The target is a PUA domain-containing protein from Nanoarchaeota.

Target sequence: MKSLDKKSRKNLIEILKNNYKIECEKLKNENIFLDEENNIYIYNNIPIAFIKDNKIYPTIFLINECETNMNYIKVNIGAKEKILNGADVFRPGIIEFSDFKKDEIILIISEDDKLLAIGRALYDSNDAIKMEKGKIIENIHYYGDKITKYYLNKIKN

Starting binder sequence: MKKLTKLEVYEKAADMLAKVTGRKKSEIPDFLQTEEGKAMFKLAAEEIAEEHGVTIDTGGYYSDEQMDQIIEDVSKLI

Co-folded model of the target and the binder:
């Protein structure tokens, strides 16, 4: 596990801000580590970002701790269990859309306003809302996934 | 060797969550009402149960009713 230098930390913070509209003042003044084996960025023992397919993604743990302006879908309560087991989101489960574009990373929020996951939009929201069936969001990262397990096991003392 | 009870697994899982997240043990019942807390507790409880040869009856998903009972049980243990 490797501490980021000042330049690398600044670059990560800029990516989070520019690509995901996540602003987190607490990250500016403290060490951030990269676990190069697992491709996970860590702040105060919390996984805050990860690398997949050469792209940096925020974790849902970071999103809960910081100001964000990410787009979202809201899903019915019946979809919650499936999403928390890694399922992609299909049109019938979606009850609300914000305004997003294809390939945008968006929040997956339950009907009771709980963050469940982040996913990649497979369609523009304006197109997706017209669909009656089919996969709309690819589930990227959810509570209970490998990153959640990493968090639980990484900091056993 | 004596097997752990379900409540002993829950107590150990709550201890684990407190250590991992830097929370006081007294804060864990409130944390378990969050989606983060539920997911972490489920994973911790499953790991501890497997290590000790105990079967816990979660079915892979904790319903709101099951979580309410777990929260009540954990609250009594701290």

Every structure and every effect on binding described here is predicted by computation rather than measured.

## Mutant 1

Problem. Binder K19, in helix 1, grazes target N157. In helix 3, E36 rests against target F61 and Y143, and E47 forms a salt bridge with target K156. What do K19R, E36D and E47I do together?

Solution. The mutant is predicted to bind far more weakly, so the starting design remains the incumbent, the best so far. No reliable complex emerges. Aspartate may be too short to reach the aromatic rings, and isoleucine cannot keep the salt bridge, but the effects cannot be separated.

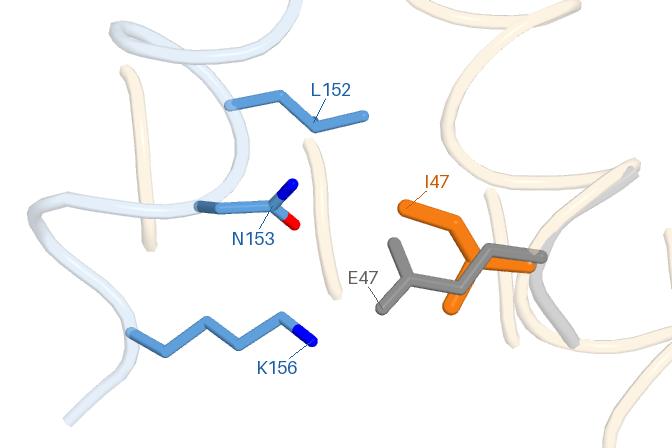
E47I laid onto the incumbent's pose, with the old side chain gray, the new one orange, and target L152, N153 and K156 blue. Only one of the repeated predictions is pictured each time, with dashes for its possible hydrogen bonds; only those that persist from model to model count as bonds in the text.

## Mutant 2

Problem. In binder helix 3, E35 pairs with target K80 and touches K114, L116 and Y143. Binder E36 meets target F61 and Y143, while L43 lies against target G144, T148 and K149. How do E35Q, E36S and L43M fare?

Solution. They are expected to hurt. The binder shifts: Q35 touches target N64, S36 hydrogen-bonds to target E65, and M43 meets target T148, K149 and Y151. Losing the charge pair with K80 may help unseat the helix.

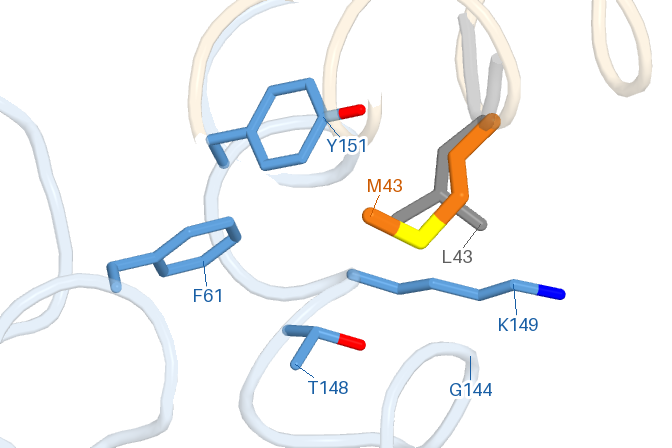
L43M near target F61, G144, T148, K149 and Y151, with the old binder laid onto the new pose.

## Mutant 3

Problem. Binder V20, in helix 1, contacts target Y151, L152 and I155. What follows from V20A?

Solution. This mutant is predicted to bind more tightly and becomes the incumbent. A20 still touches target L152, and its backbone hydrogen-bonds to target K154. Binder E47 gains a hydrogen bond to target N153, while M16 loses contact with target K156. Trimming the branched valine probably lets the target's helix settle more comfortably against the binder.

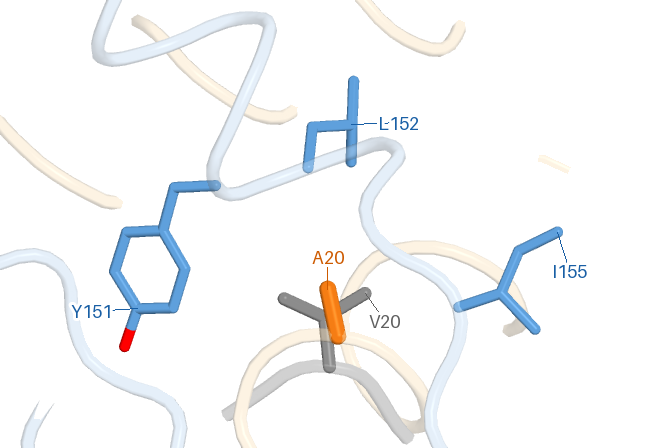
V20A beside target Y151, L152 and I155.

## Mutant 4

Problem. Binder E36 leans on target F61 and Y143, loop residue Y61 touches target E81 and L84, and S75 in helix 4 has no lasting contact. What is the effect of E36R, Y61K and S75A?

Solution. By the model, the mutant is much less likely to bind, and its placement is uncertain. Arginine reverses a charge in the interface and lysine removes an aromatic contact, so either could be responsible.

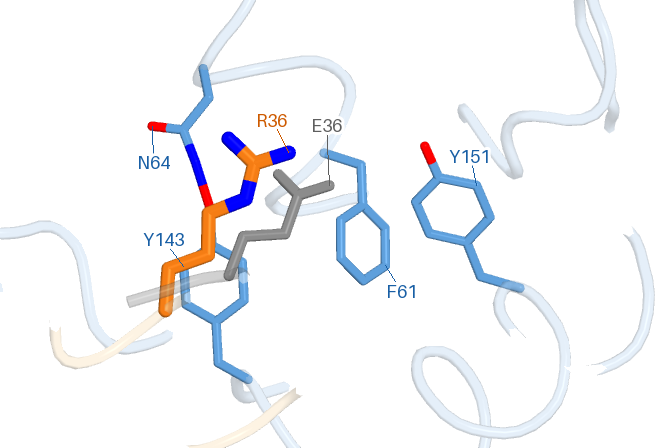
E36R with target F61, N64, Y143 and Y151.

## Mutant 5

Problem. Binder T21, in helix 1, touches target Y151, while the adjoining loop residue G22 has no regular partner. What happens when T21Y and G22Q accompany E36V, at the contact with target F61 and Y143?

Solution. The result is far inferior by the score, with no dependable structure to inspect. Tyrosine may crowd target Y151, the loop may need glycine's flexibility, or valine may suit helix 3 poorly.

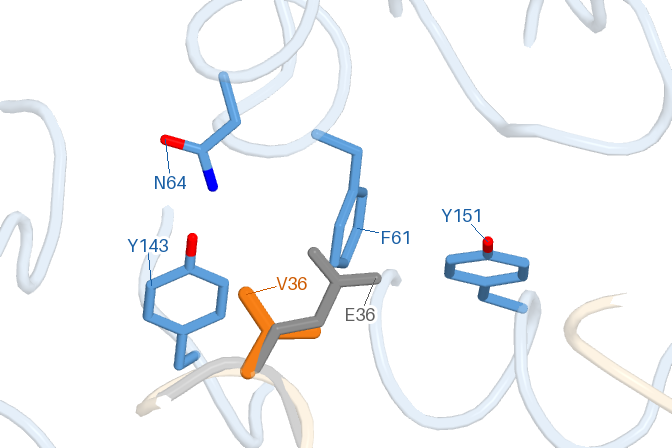
E36V laid onto the incumbent's pose, near target F61, N64, Y143 and Y151.

## Mutant 6

Problem. Binder T21 sits against target Y151, and L43 covers target G144, T148 and K149. Do T21V and L43E help or hurt?

Solution. The pair is expected to hurt badly. V21 keeps the Y151 contact, while E43 meets target G144, K149 and L152. Since valine resembles threonine in shape, the likelier cause is the cost of partly burying a charge where leucine offers a nonpolar surface.

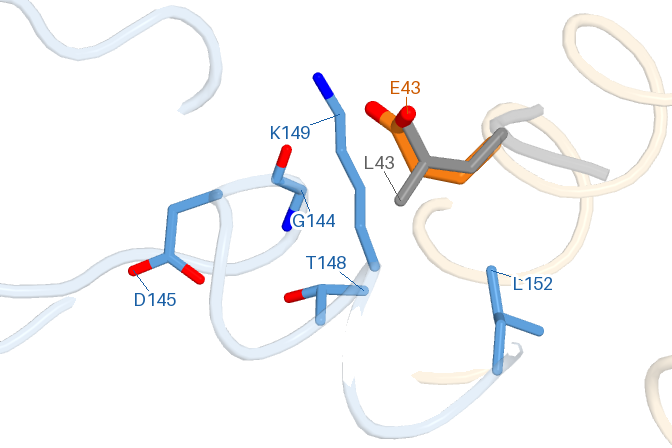
L43E among target G144, D145, T148, K149 and L152.

## Mutant 7

Problem. Binder E35 holds a salt bridge with target K80, and L43, two turns along, contacts target G144, T148 and K149. What do E35K and L43N bring?

Solution. Predicted binding is much weaker, and the model cannot place the binder with confidence. Lysine would probably repel target K80, while the polar asparagine is a doubtful substitute for leucine's hydrophobic packing.

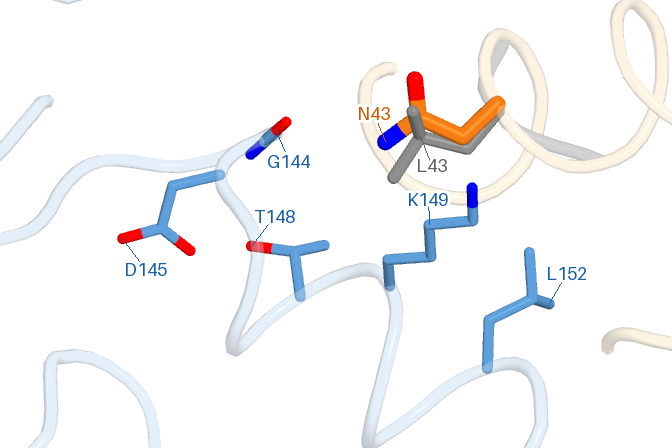
L43N laid onto the incumbent's pose, with target G144, D145, T148, K149 and L152.

## Mutant 8

Problem. Along binder helix 3, M40 touches target Y151 and L152, L43 touches target G144, T148 and K149, and E47 hydrogen-bonds to target N153. How does a mutant with M40Q, L43N and E47K compare?

Solution. It is far less likely to bind than the incumbent, by the model, and yields no trustworthy arrangement. The amides plausibly spoil the helix's hydrophobic face, and K47 brings positive charge toward a lysine-rich stretch of the target.

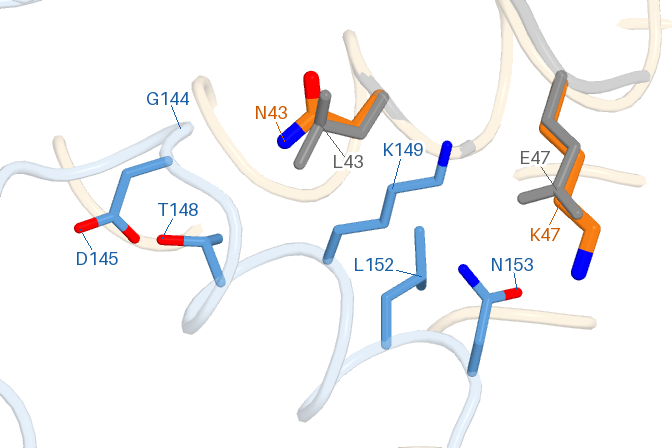
L43N and E47K laid onto the incumbent's pose, near target G144, T148, K149, L152 and N153.

## Mutant 9

Problem. Binder Q33 in helix 2, S63 in a loop and S75 in helix 4 all lack persistent target contacts. What comes of Q33R, S63Q and S75R?

Solution. The mutant is superior by the score, and all three mutations are carried forward. R33 only brushes target K114, and the other two remain unengaged. Binder Y62 replaces Y61 against target E81, and E47 loses its hydrogen bond to target N153. These contacts do not clearly explain the gain.

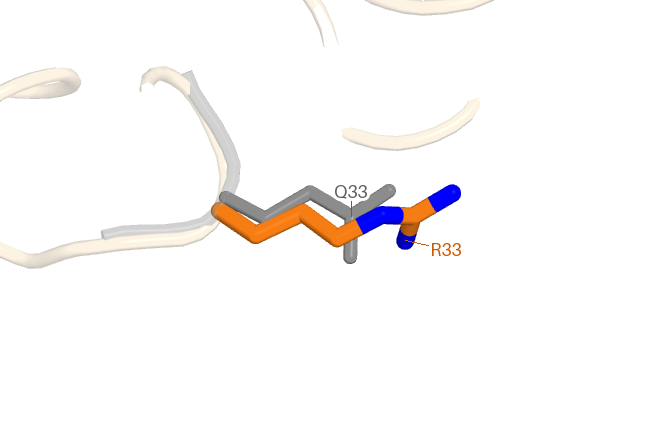
Q33R, with no target residue close enough to be drawn.

## Mutant 10

Problem. Binder R33 skims target K114, and A39, in helix 3, sits against target Y143. Where do R33M and A39V lead?

Solution. They lead to weaker predicted binding. M33 has no stable contact, and V39 still meets Y143. Valine adds bulk without finding a new partner and favors helices less than alanine does, which may matter, although losing the arginine could also contribute.

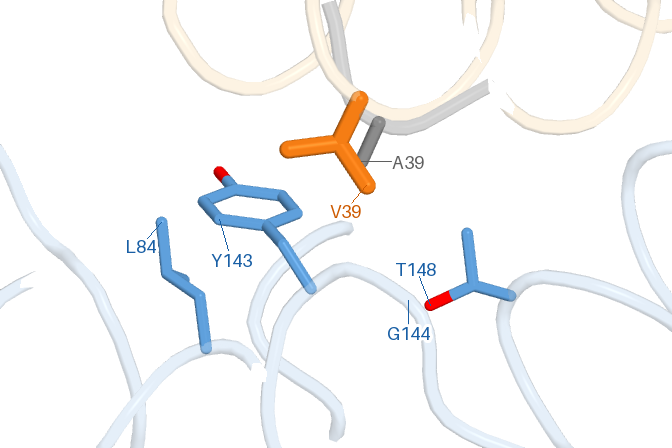
A39V with target L84, Y143, G144 and T148.

## Mutant 11

Problem. Binder T21 contacts target Y151. In helix 3, K38 lies near the similarly charged target K114, and E47 pairs with target K156. What should be expected of T21N, K38E and E47N?

Solution. Together they are expected to hurt greatly, and no convincing complex appears. K38E could in principle relieve repulsion, but any such benefit seems outweighed, perhaps by the lost salt bridge or by disturbed packing at target Y151.

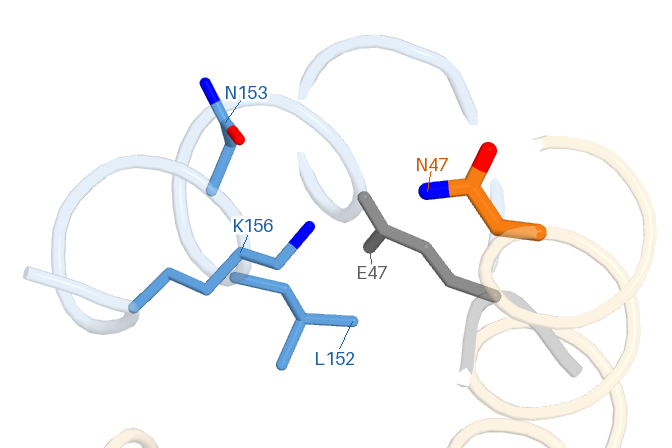
E47N near target L152, N153 and K156.

## Mutant 12

Problem. Binder E36 lies against the rings of target F61 and Y143. What does E36W do alone?

Solution. The mutant is predicted to bind far more weakly. The binder moves, putting W36 against target I46, P47 and F61. Binder M16 and A20 trade target L152 for I155, and T21 leaves target Y151. Tryptophan is apparently too large for the original site, despite its aromatic neighbors. Mutants with smaller replacements also lose, suggesting that glutamate's particular shape and charge matter.

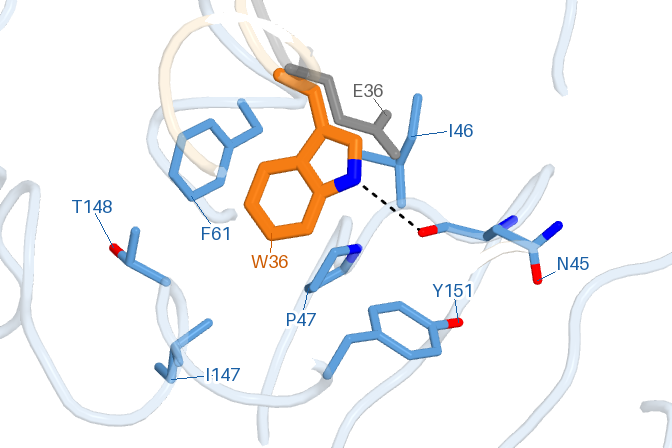
E36W near target I46, P47, F61 and Y151, with the old binder laid onto the new pose.

## Mutant 13

Problem. Binder E36 and A39 both touch target Y143, and E36 also reaches target F61. How do E36L and A39F affect binding?

Solution. By the score, this mutant is greatly inferior. In a shifted complex, L36 meets target F61 and E65, and F39 meets target I60, F61 and Y143. The salt bridge from binder E35 to target K80 disappears, as do the contacts of A20 with target L152 and T21 with target Y151. The added bulk probably pushes the binder out of register.

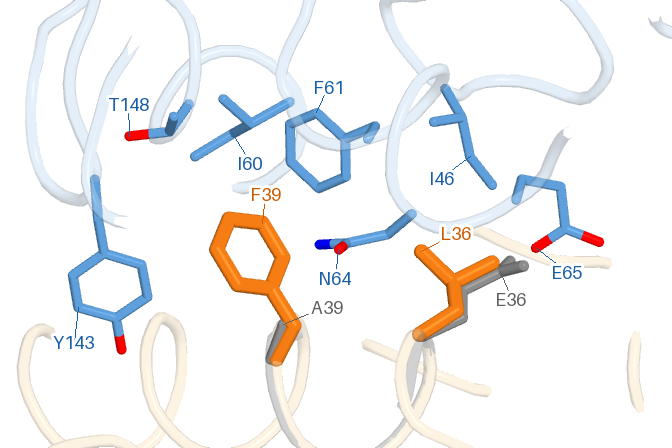
A39F and E36L near target I60, F61, E65 and Y143, with the old binder laid onto the new pose.

## Mutant 14

Problem. Binder M16, in helix 1, rests on target L152, and loop residue Y62 rests on target E81. What results from M16Y and Y62D?

Solution. Binding becomes much less likely, by the model. Y16 keeps target L152 and adds K156, but D62 makes only glancing contact with target K80, E81 and L84. Replacing a broad ring with a short acid beside a glutamate is a plausible cause, though Y16 may share the blame.

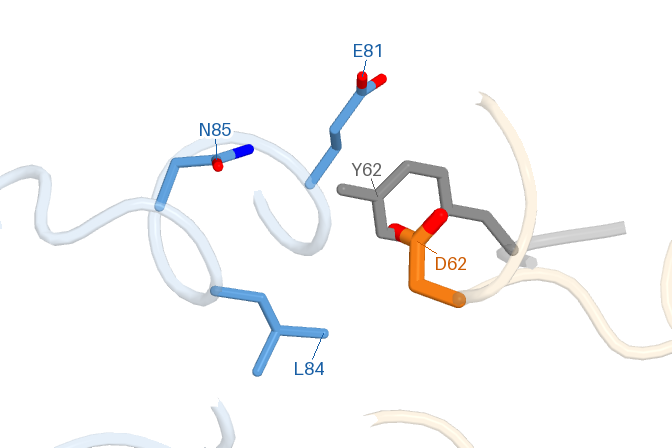
Y62D beside target E81, L84 and N85.

## Mutant 15

Problem. Binder G37, in helix 3, has no consistent target contact, whereas Y62 touches target E81. What if G37F is paired with Y62D?

Solution. The pair is expected to hurt. F37 finds no partner, and D62 puts its negative charge near target E81. Both mutants containing Y62D fall behind, which points to lost packing or repulsion there, although neither isolates it.

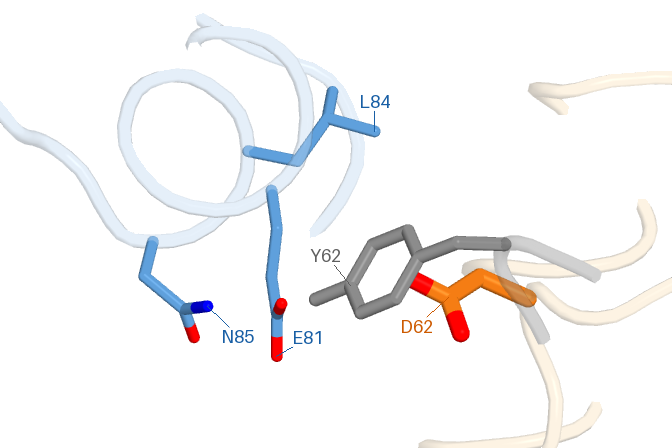
Y62D with target E81, L84 and N85.

## Mutant 16

Problem. Binder M40 lies across target Y151 and L152, and E47 forms a salt bridge with target K156. What do M40A and E47A change?

Solution. Much weaker binding is predicted, with no well-defined complex. Alanine suits a helix, so the loss more likely reflects missing side-chain interactions: methionine's hydrophobic packing, glutamate's charge pairing, or both.

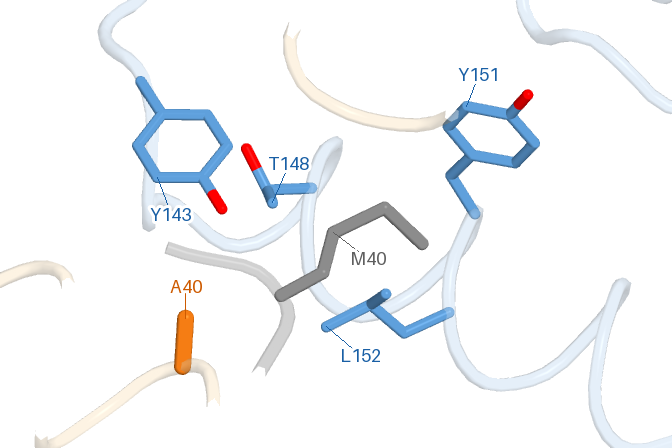
M40A near target Y143, T148, Y151 and L152.

## Mutant 17

Problem. Binder M16 touches target L152, while loop residue G59 makes no sustained contact. How do M16Q and G59K perform?

Solution. The mutant is more likely to bind, by the model, and takes over as the incumbent. Q16 preserves the L152 contact and adds a hydrogen bond to target N153, while K59 just reaches target E81. Glutamine's ability to pack while offering a polar tip may explain the gain, but attraction between K59 and E81 could also contribute.

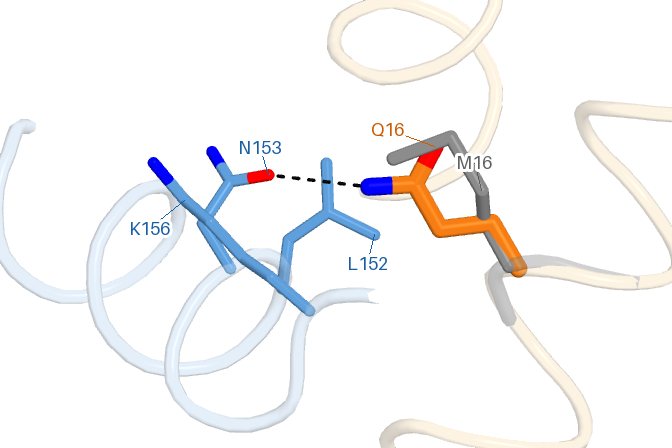
M16Q beside target L152, N153 and K156.

## Mutant 18

Problem. Binder E11 and K12 in helix 1, and E51 in helix 3, have no regular partners on the target. What is the effect of E11D, K12L and E51D?

Solution. Predicted binding is essentially unchanged, and the incumbent stays. The new side chains do not engage the target either, which probably explains why they are tolerated.

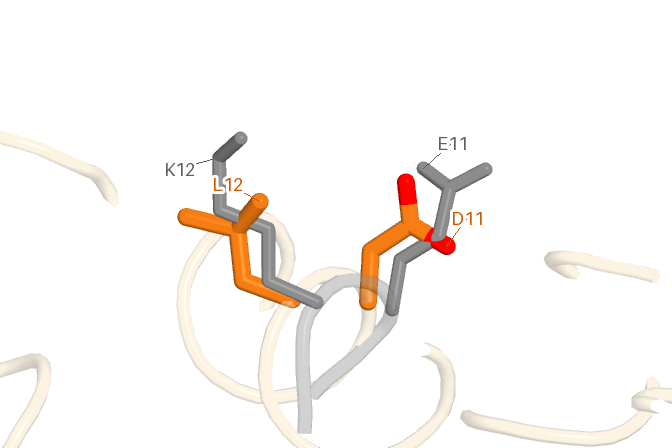
E11D and K12L, with no target residue near enough to be drawn.

## Mutant 19

Problem. Binder L7, in helix 1, has no lasting target contact. What does L7Q do?

Solution. It is expected to make little difference and is not adopted. Q7 also stays clear of the target, so polarity here seems unimportant to the interface.

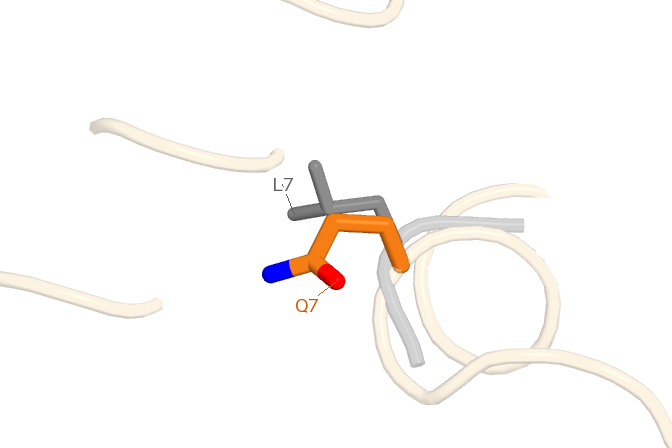
L7Q, with no target residue within drawing distance.

## The resulting design

The best design overall is mutant 17, which carries M16Q, V20A, Q33R, G59K, S63Q and S75R. It is predicted to bind far more tightly than the starting design, with a confidently modelled interface.

Final binder sequence: MKKLTKLEVYEKAADQLAKATGRKKSEIPDFLRTEEGKAMFKLAAEEIAEEHGVTIDTKGYYQDEQMDQIIEDVRKLI

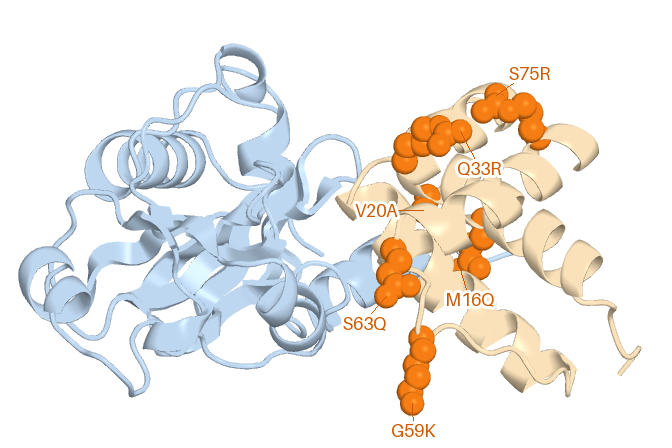
The whole final complex, with the target pale blue, the binder pale orange, and side chains that differ from the start as orange spheres.

## What this target wants

The predictions favor a binder whose helix 3 keeps its original contact face. At its hydrophobic center, M40 meets target Y151 and L152, L43 covers target G144, T148 and K149, and the small A39 and A44 fit against target Y143 and L152 respectively. Glutamates flank this center: E35 pairs with target K80, E36 lies on target F61 and Y143, and E47 reaches target N153 or K156. Among these binder positions only E36 is mutated alone, and A44 is never varied, so the evidence mostly supports the face as a whole.

In binder helix 1, the clearest predicted preference is for alanine over valine at position 20, against target L152. The favored design also keeps T21 against target Y151 and offers glutamine at position 16 to hydrogen-bond with target N153. In the binder's loop, Y62 supplies a ring against target K80 and E81, along with a hydrogen bond to E81.

The predictions argue against added bulk at binder positions 36 and 39, polar or truncated side chains in the hydrophobic center, replacing the flanking glutamates, and placing an acid at position 62 beside target E81.